The target is a DUF1488 family protein from Pigmentiphaga litoralis.

Target sequence: MTFDVTARPDAEGVSFRMHFPDGPGDARVTALVLKEYFGASGSPDTLLEAYRANFRAIHAVAQQKALRGGQAGVTVETGDLKEWEIKGAAGVD

The binder is an antibody Fv, with VH and VL each numbered sequentially.

Starting sequences: VH: EVQLQQSGPELVKPGASVKISCKASGYTFTNNIINWVKQSHGKSLEWIGDIDPDLGSASYNQKFKARATLTVDKSSSTAYMELRSLTSEDSAVYYCVKRLGFLKPFDPKFVWGTGTTVTVSS VL: DIVMTQSPASLAVSLGQRATISCRASKSDPNSNEYSVHWYQQKPGQPPKLLIYLDSYRRSGVPVRFSGSGSGTDFTLNIHPVEEEDVATYYCQHSSSDGDTFGSGTKLEIK

Structure prediction before any mutation:
């Protein structure tokens, strides 16, 4: 798969579209997630690069969050990654 | 082995500038953000800023933005921090730090530079 | 700007006992899900080492006697049982949309 051409960076993160079980929808990932988990700096270009290099993981977390909270736009935040790390570290799944 | 080798200690006068180097080895220099951190003796750490070595894009803690400049030289795999208008409160150890993405595979740790002691005295 | 209030500044603990170190972030939004706290150990003459990241995760190779906990504005590093090699200064770091802020440090000593 090629990179996501719908992704739009700003100072606060990256907005993009993805597929959810109920169809396509909007999503975001915050700058702090991209910085903390994916090695970005604060500039929009580095945020976009970090998103494009890691979109599979970001989409997986967004999918999980949407499953819990419904279908209205999903923003991937550090709290969501903390939950993701707990499940991965425990080896339960 | 990943290493960040910093330049040696600096003794400078108030009002002067200092430029600290941080030479990276053991990895592809442009793959990771370099952070700069100040540690005053017996005191806490302060984040100064970071730079993307590939893009040359830097961001700064507002406290340092007027006086600090972060640059890189890709050909020598070296990051630089220049700090201007020094006062005695700038006497500290300065570290460069290779930032690790927590979910990125293969990079097992944060790598801190060797540290550069700056002493500002009249 | 977030201020991290770290306590105590120094702590003396007998071998085998529990050391408890606290950090409190100044309020910006206690209900926010957009922050992280990290804990570092610094031994004399060495740069800081990451121990705990994202509030409670131990970095690979860090002994299980180190644990991090907390949420909102209050965060704790526990060391139990304390061993001689744990003599160091410990720092918390709070990262949020408001930036990165370190605590002032806690020096741990053995009684």
């Amino acid at each position: 798969m090629t990179f996501d051409v719908t992704a739009r960076p700003d100072a606060e993160g990256v907005s993009f579209r993805m597929h959810f079980p109920d169809g396509p929808g909007d999503a975001r990932v915050t700058a702090l997630v991209l910085k903390e988990y994916f090695g970005a700096s604060g500039s929009p270009d580095t945020l976009l690069e970090a998103y494009r290099a890691n979109f599979r993981a970001i989409h997986a977390v967004a999918q999980q969050k949407a499953l819990r909270g419904g279908q209205a736009g999903v923003t991937v935040e550090t709290g969501d990654l903390k939950e993701w790390e707990i499940k991965g570290a425990a080896g339960v799944d | 082995e990943v290493q960040l080798q910093q330049s040696g200690p600096e003794l400078v006068k108030p009002g002067a500038s200092v430029k600290i180097s941080c030479k990276a080895s053991g990895y592809t220099f442009t793959n990771n953000i370099i952070n700069w951190v100040k540690q005053s003796h017996g005191k806490s750490l302060e984040w100064i800023g970071d730079i993307d070595p590939d893009l040359g894009s830097a961001s700064y803690n507002q406290k340092f933005k007027a006086r600090a400049t972060l640059t890189v030289d890709k050909s020598s795999s070296t990051a630089y921090m220049e700090l201007r208008s020094l006062t005695s409160e700038d006497s500290a150890v300065y570290y460069c730090v290779k930032r690790l993405g927590f979910l990125k595979p293969f990079d097992p740790k944060f790598v801190w530079g060797t540290g550069t002691t700056v002493t500002v005295s009249s | 700007d977030i201020v991290m209030t770290q306590s105590p500044a120094s702590l003396a603990v007998s071998l085998g006992q529990r050391a408890t170190i606290s950090c409190r972030a100044s309020k910006s939004d206690p209900n926010s899900n957009e922050y992280s706290v990290h804990w570092y150990q610094q031994k004399p003459g060495q740069p800081p080492k990451l121990l705990i990241y994202l509030d409670s995760y131990r970095r690979s190779g860090v002994p299980v006697r180190f644990s991090g906990s907390g949420s909102g504005t209050d965060f704790t590093l526990n060391i139990h049982p304390v061993e001689e090699e744990d003599v160091a200064t410990y720092y918390c770091q709070h990262s949020s949309s408001d930036g990165d802020t370190f605590g002032s440090g806690t020096k741990l000593e053995i009684k």

The site on the target is largely helical, taking in Leu32 to Phe38, Asp45 to Asn54 and Thr78 to Glu85, along with strand residue Thr30 and the loop from Gly39 to Ser43. All structures and binding effects described here are predicted by computation, not measured. Each round applies one or more swaps to the parent sequence, the best design so far.

## Round 1

The prediction for VL Gly99 to Leu is that binding deteriorates. Neither the starting design nor this CDR-L3 variant docks reliably, so contacts cannot explain the difference. The starting design remains the parent sequence.

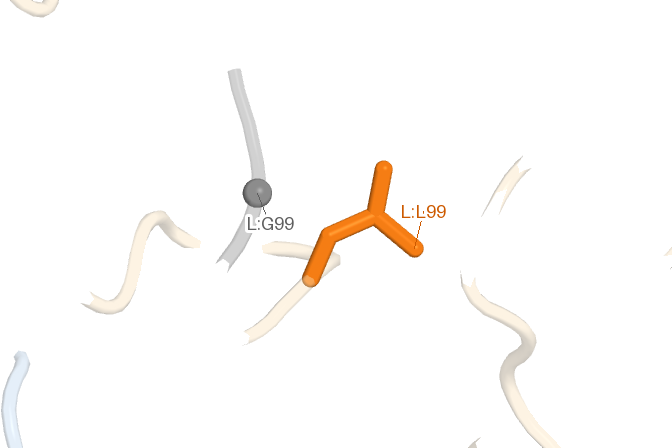
VL Gly99 to Leu, old in gray and new in orange, with no target residue (blue in other close-ups) near enough to draw. Dashes in these pictures mark polar contacts in a single prediction; the discussion ignores those that don't recur across predictions.

## Round 2

If VH Asn31 to Ser, VH Ile33 to Val, VL Asn31 to Ser and VL Glu34 to Asp go ahead, the parent sequence is predicted to be outperformed. A defined complex emerges. In CDR-L1, VL Asp34 hydrogen-bonds to target Thr30 and the Thr78 backbone while resting against Leu32 and Glu77. VH Val33 meets target Ser41, and neither new serine makes a lasting contact. The shorter acid may fit its polar partners better, but no swap is tested alone. All four carry forward.

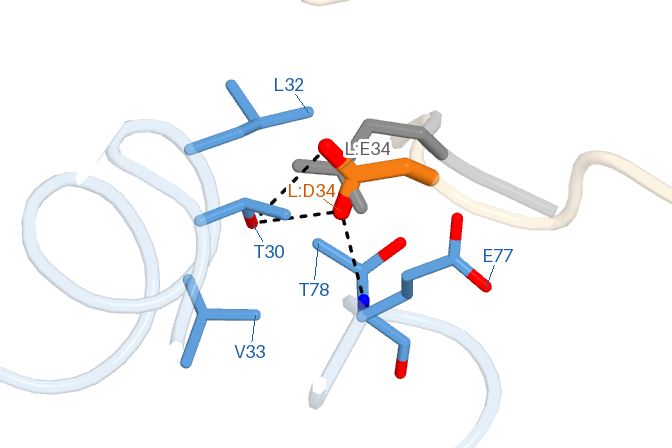
VL Glu34 to Asp, with target Thr30, Leu32, Glu77 and Thr78.

## Round 3

Should VL carry Ser32 to Thr, Tyr35 to His, His38 to Gln and Leu54 to Pro, predicted affinity falls sharply, and docking becomes uncertain. In the parent sequence, VL His38 hydrogen-bonds to target Glu36 and VL Leu54 lies against target Tyr37. Proline could distort CDR-L2, though any of the swaps may contribute. None is kept.

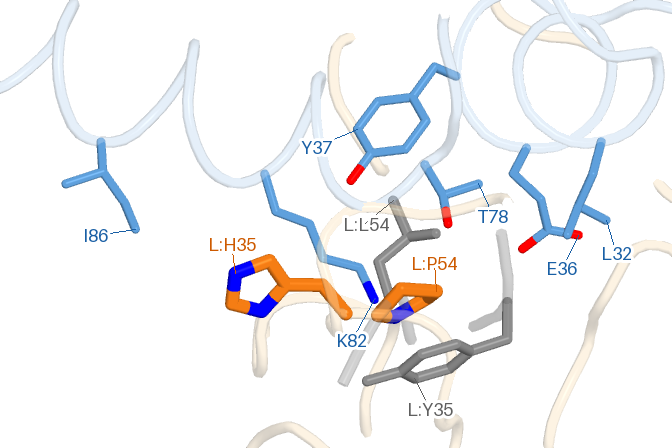
VL Tyr35 to His and Leu54 to Pro, with target Glu36, Tyr37, Thr78 and Lys82.

## Round 4

The variant with VL Asp34 to Glu and VL Ser97 to Met is expected to bind far less strongly. It lacks a reliable pose and is dropped. Glutamate's extra methylene may misalign the hydrogen bonds to target Thr30 and Thr78, or methionine may crowd target Leu32, which the serine only grazes.

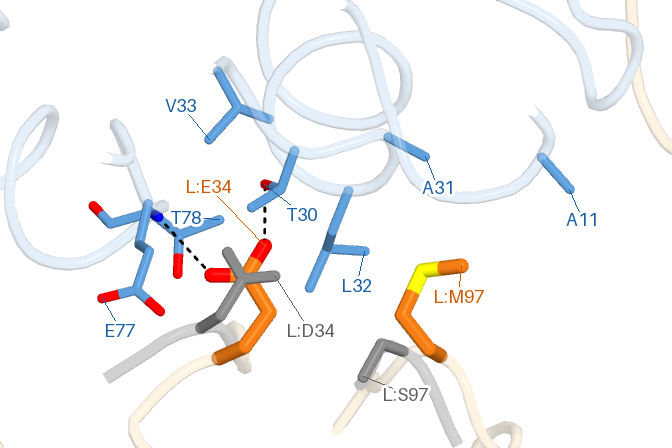
VL Asp34 to Glu and Ser97 to Met, with target Thr30, Leu32 and Thr78.

## Round 5

In brief, VH Asn32 to Phe with VL Tyr57 to Phe seems to hurt modelled binding badly. Beforehand, VH Asn32 has no stable contact and VL Tyr57 just brushes target Glu85, so contacts do little to explain why docking becomes unreliable. The parent sequence stands.

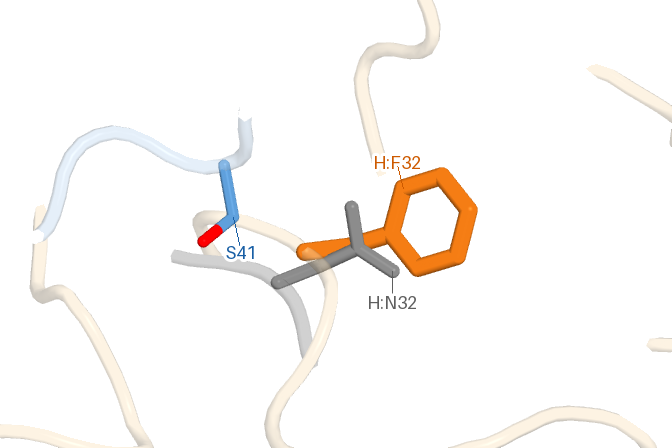
VH Asn32 to Phe, with target Ser41.

## Round 6

If you swap VL Tyr35 to Leu, predicted binding drops steeply, and no clear pose remains. The tyrosine hydrogen-bonds to target Thr78 and Lys82 through its backbone, which leucine also possesses. The ring may therefore matter indirectly, by holding CDR-L1 in shape. Tyrosine stays.

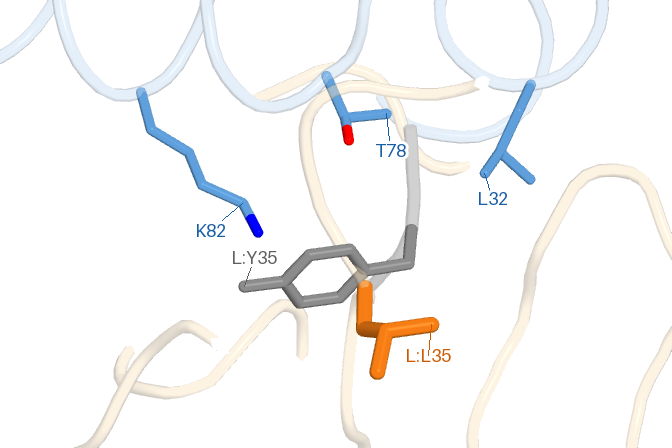
VL Tyr35 to Leu, with target Leu32, Thr78 and Lys82.

## Round 7

The prediction for VH Phe106 to Lys is that binding improves. Neither residue at this CDR-H3 position holds a target contact. Elsewhere, however, VH Asp50 now meets target Ser41, and both it and VH Ser59 gain hydrogen bonds to the target Gly42 backbone. This suggests an indirect effect on how VH sits. The swap carries forward.

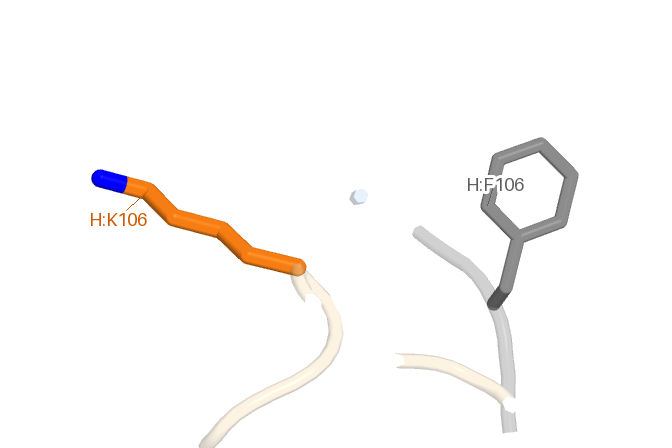
VH Phe106 to Lys, with no target residue near enough to draw.

## Round 8

If VH Ser59 to Arg, VH Arg99 to Ser, VL Tyr35 to Asp and VL Tyr57 to Ala go ahead, the parent sequence remains by far the better predicted binder. The variant has no dependable pose. It gives up the arginine that forms a salt bridge with target Glu36, the serine bonded to target Gly42 and the sensitive VL Tyr35, so the cause cannot be singled out.

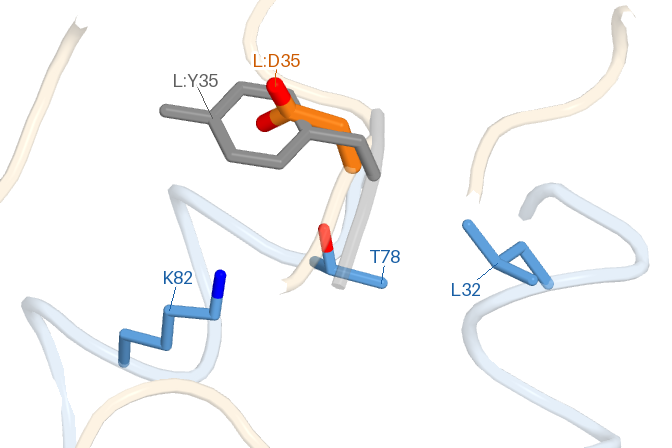
VL Tyr35 to Asp, with target Leu32, Thr78 and Lys82.

## Round 9

Should the binder carry VH Gly101 to Trp and VL Tyr35 to His, computed affinity falls a long way. The histidine preserves the backbone bonds to target Thr78 and Lys82. Where glycine skims target Glu36 to Gly39, tryptophan presses on Gly39, and VH Phe102 and Leu103 lose their main-chain bonds to target Glu36 and Tyr37. The added bulk plausibly levers CDR-H3 away. Both swaps are dropped.

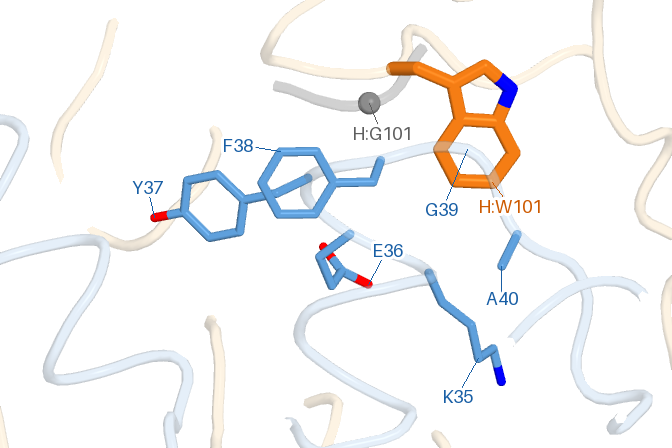
VH Gly101 to Trp, with target Lys35 through Ala40.

## Round 10

The variant with VH Leu55 to Asn and VL Leu54 to Tyr is expected to bind much less strongly. It does not dock convincingly and is set aside. In the parent sequence, VH Leu55 rests on target Asp45, Thr46 and Glu49, and VL Leu54 on target Tyr37. Asparagine may offer too little nonpolar surface, or tyrosine too much bulk.

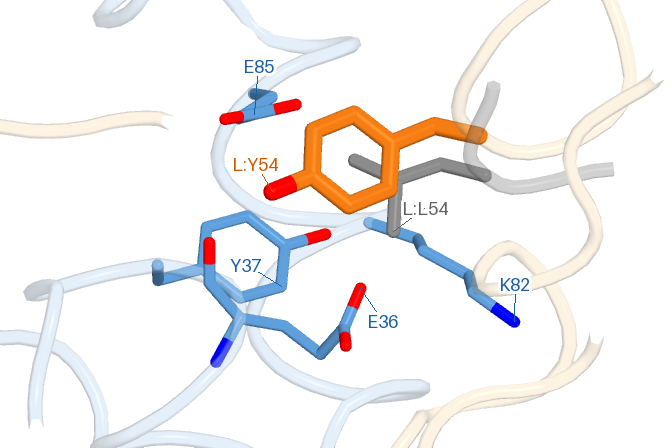
VL Leu54 to Tyr, with target Glu36, Tyr37, Lys82 and Glu85.

## Round 11

In brief, VH Leu100 to Asp with VL Asp55 to Glu seems to help modelled binding. VH position 100 has no consistent contact before or after, while either acid at VL position 55 forms a salt bridge with target Lys82. Glutamate may reach the lysine more comfortably, but the contacts do not reveal which swap helps. Both carry forward.

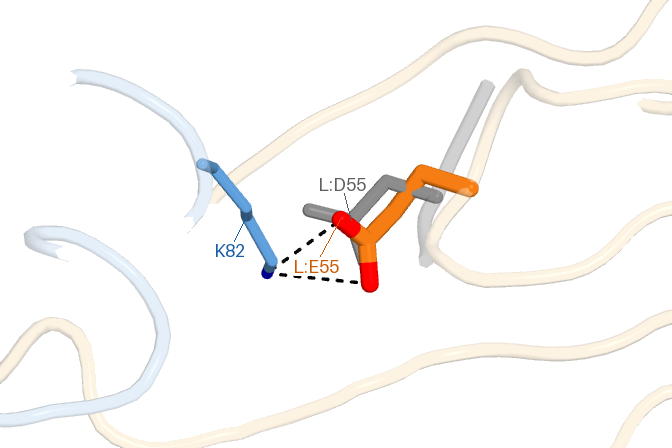
VL Asp55 to Glu, with target Lys82.

## Round 12

If you swap VH Asp54 to Asn and VL Ser36 to Ala, predicted binding goes up. The aspartate sits near target Glu49, another negative charge, so a neutral asparagine that only grazes it probably eases repulsion. The alanine stays against target Glu36 but gives up serine's hydrogen bond to it. Their separate effects are unknown, and both carry forward.

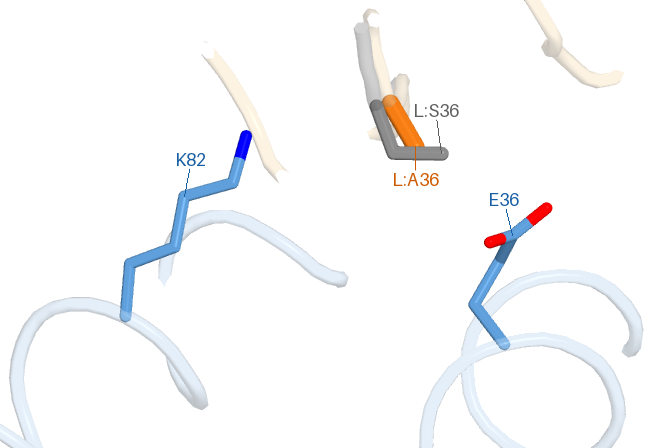
VL Ser36 to Ala, with target Glu36 and Lys82.

## Round 13

The prediction for VH Ile51 to Met, VH Gly101 to Glu, VL Ala36 to Leu and VL Ser95 to Tyr is that binding deteriorates greatly. The larger side chains add packing around target Leu32, Tyr37, Phe38 and Thr78, yet CDR-H2 loses contacts with target Gly42, Asp45 and Thr46. Bulk in one region may unseat another. None is kept.

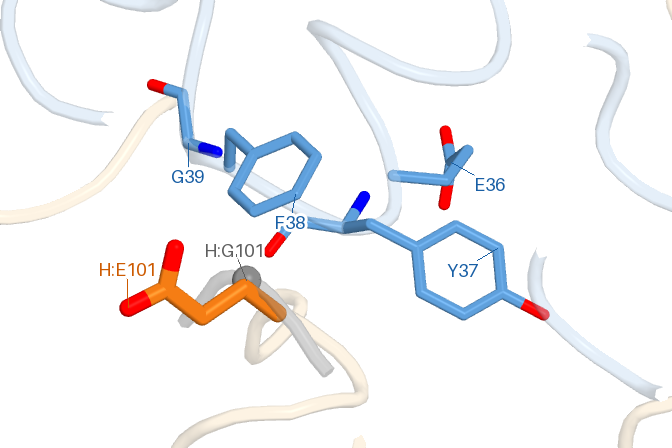
VH Gly101 to Glu, with target Glu36 through Gly39.

## Round 14

If VH Ala58 to Ser goes ahead, the parent sequence is roughly matched in predicted binding. Either residue only brushes target Ser43, and the added hydroxyl gains no bond to the target. Alanine stays.

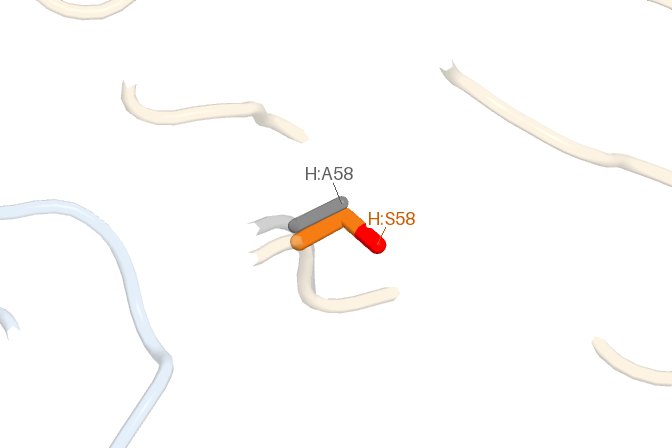
VH Ala58 to Ser, with no target residue near enough to draw.

## Round 15

Should the binder carry VH Val33 to Leu, VH Asp100 to His, VH Leu103 to Lys and VL Ala36 to Met, expected affinity falls sharply. The lysine keeps the main-chain bond to target Tyr37 and hydrogen-bonds to target Asn54, but loses leucine's packing against Tyr37 and Glu85. CDR-H2 again loses contacts with target Gly42 and Thr46. Lost nonpolar contact and added bulk are both plausible causes, and the parent sequence stands.

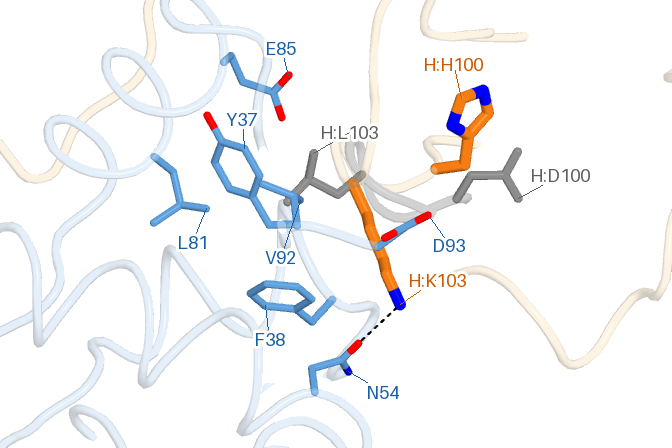
VH Leu103 to Lys and Asp100 to His, with target Tyr37, Phe38, Asn54 and Glu85.

## Round 16

The variant with VH Asp52 to Ser and VL Ser97 to Ala is expected to bind about as strongly. VH Ser52 still meets target Thr46 while removing a negative charge near target Glu49, to which VH Asn54 now hydrogen-bonds. VL position 97 has no lasting contact either way. The contacts do not explain why this favorable-looking chemistry brings no gain. Neither swap is kept.

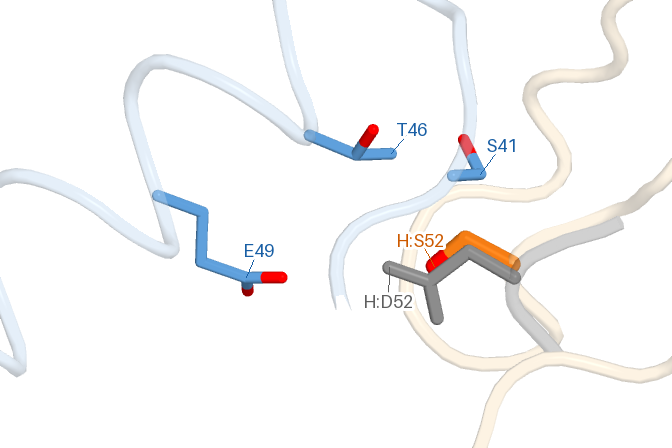
VH Asp52 to Ser, with target Ser41, Thr46 and Glu49.

## What the target wants

The best design comes from round 12 and is predicted to bind far better than the start, with a well-defined interface.

Final sequences: VH: EVQLQQSGPELVKPGASVKISCKASGYTFTSNVINWVKQSHGKSLEWIGDIDPNLGSASYNQKFKARATLTVDKSSSTAYMELRSLTSEDSAVYYCVKRDGFLKPKDPKFVWGTGTTVTVSS VL: DIVMTQSPASLAVSLGQRATISCRASKSDPSSNDYAVHWYQQKPGQPPKLLIYLESYRRSGVPVRFSGSGSGTDFTLNIHPVEEEDVATYYCQHSSSDGDTFGSGTKLEIK

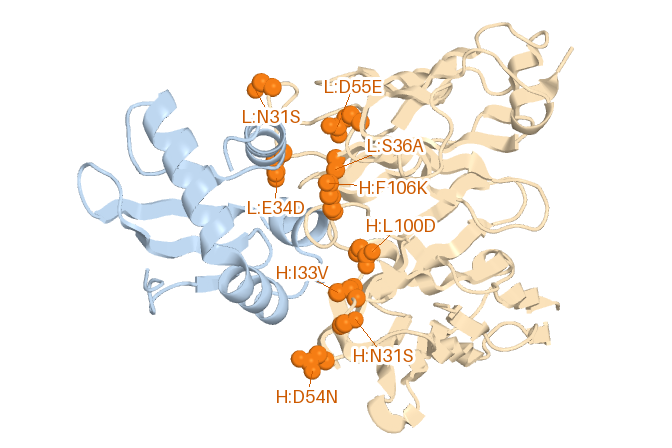
The final complex, with the target pale blue, the binder pale orange and side chains changed from the start as orange spheres.

The predictions favor a binder built around target Glu36 and Tyr37. The glutamate takes a positive charge from VH Arg99 and a hydrogen bond from VL His38. The tyrosine takes nonpolar packing from VH Leu103 and VL Leu54, while the CDR-H3 main chain bonds to the backbone of both target residues.

On one flank, the models favor a short acid at VL 34 for target Thr30 and Thr78, tyrosine at VL 35, and an acid at VL 55 for target Lys82. On the other, they favor polar VH Asp50 and Ser59 for the target Gly42 backbone, aliphatic packing from VH Val33 and Leu55, and perhaps a neutral residue at VH 54.

The predictions argue against replacing VL Tyr35, most clearly with leucine. With less certainty, because the swaps come in groups, they also argue against bulky residues at VH 101 or VL 36 and against giving up the interface leucines.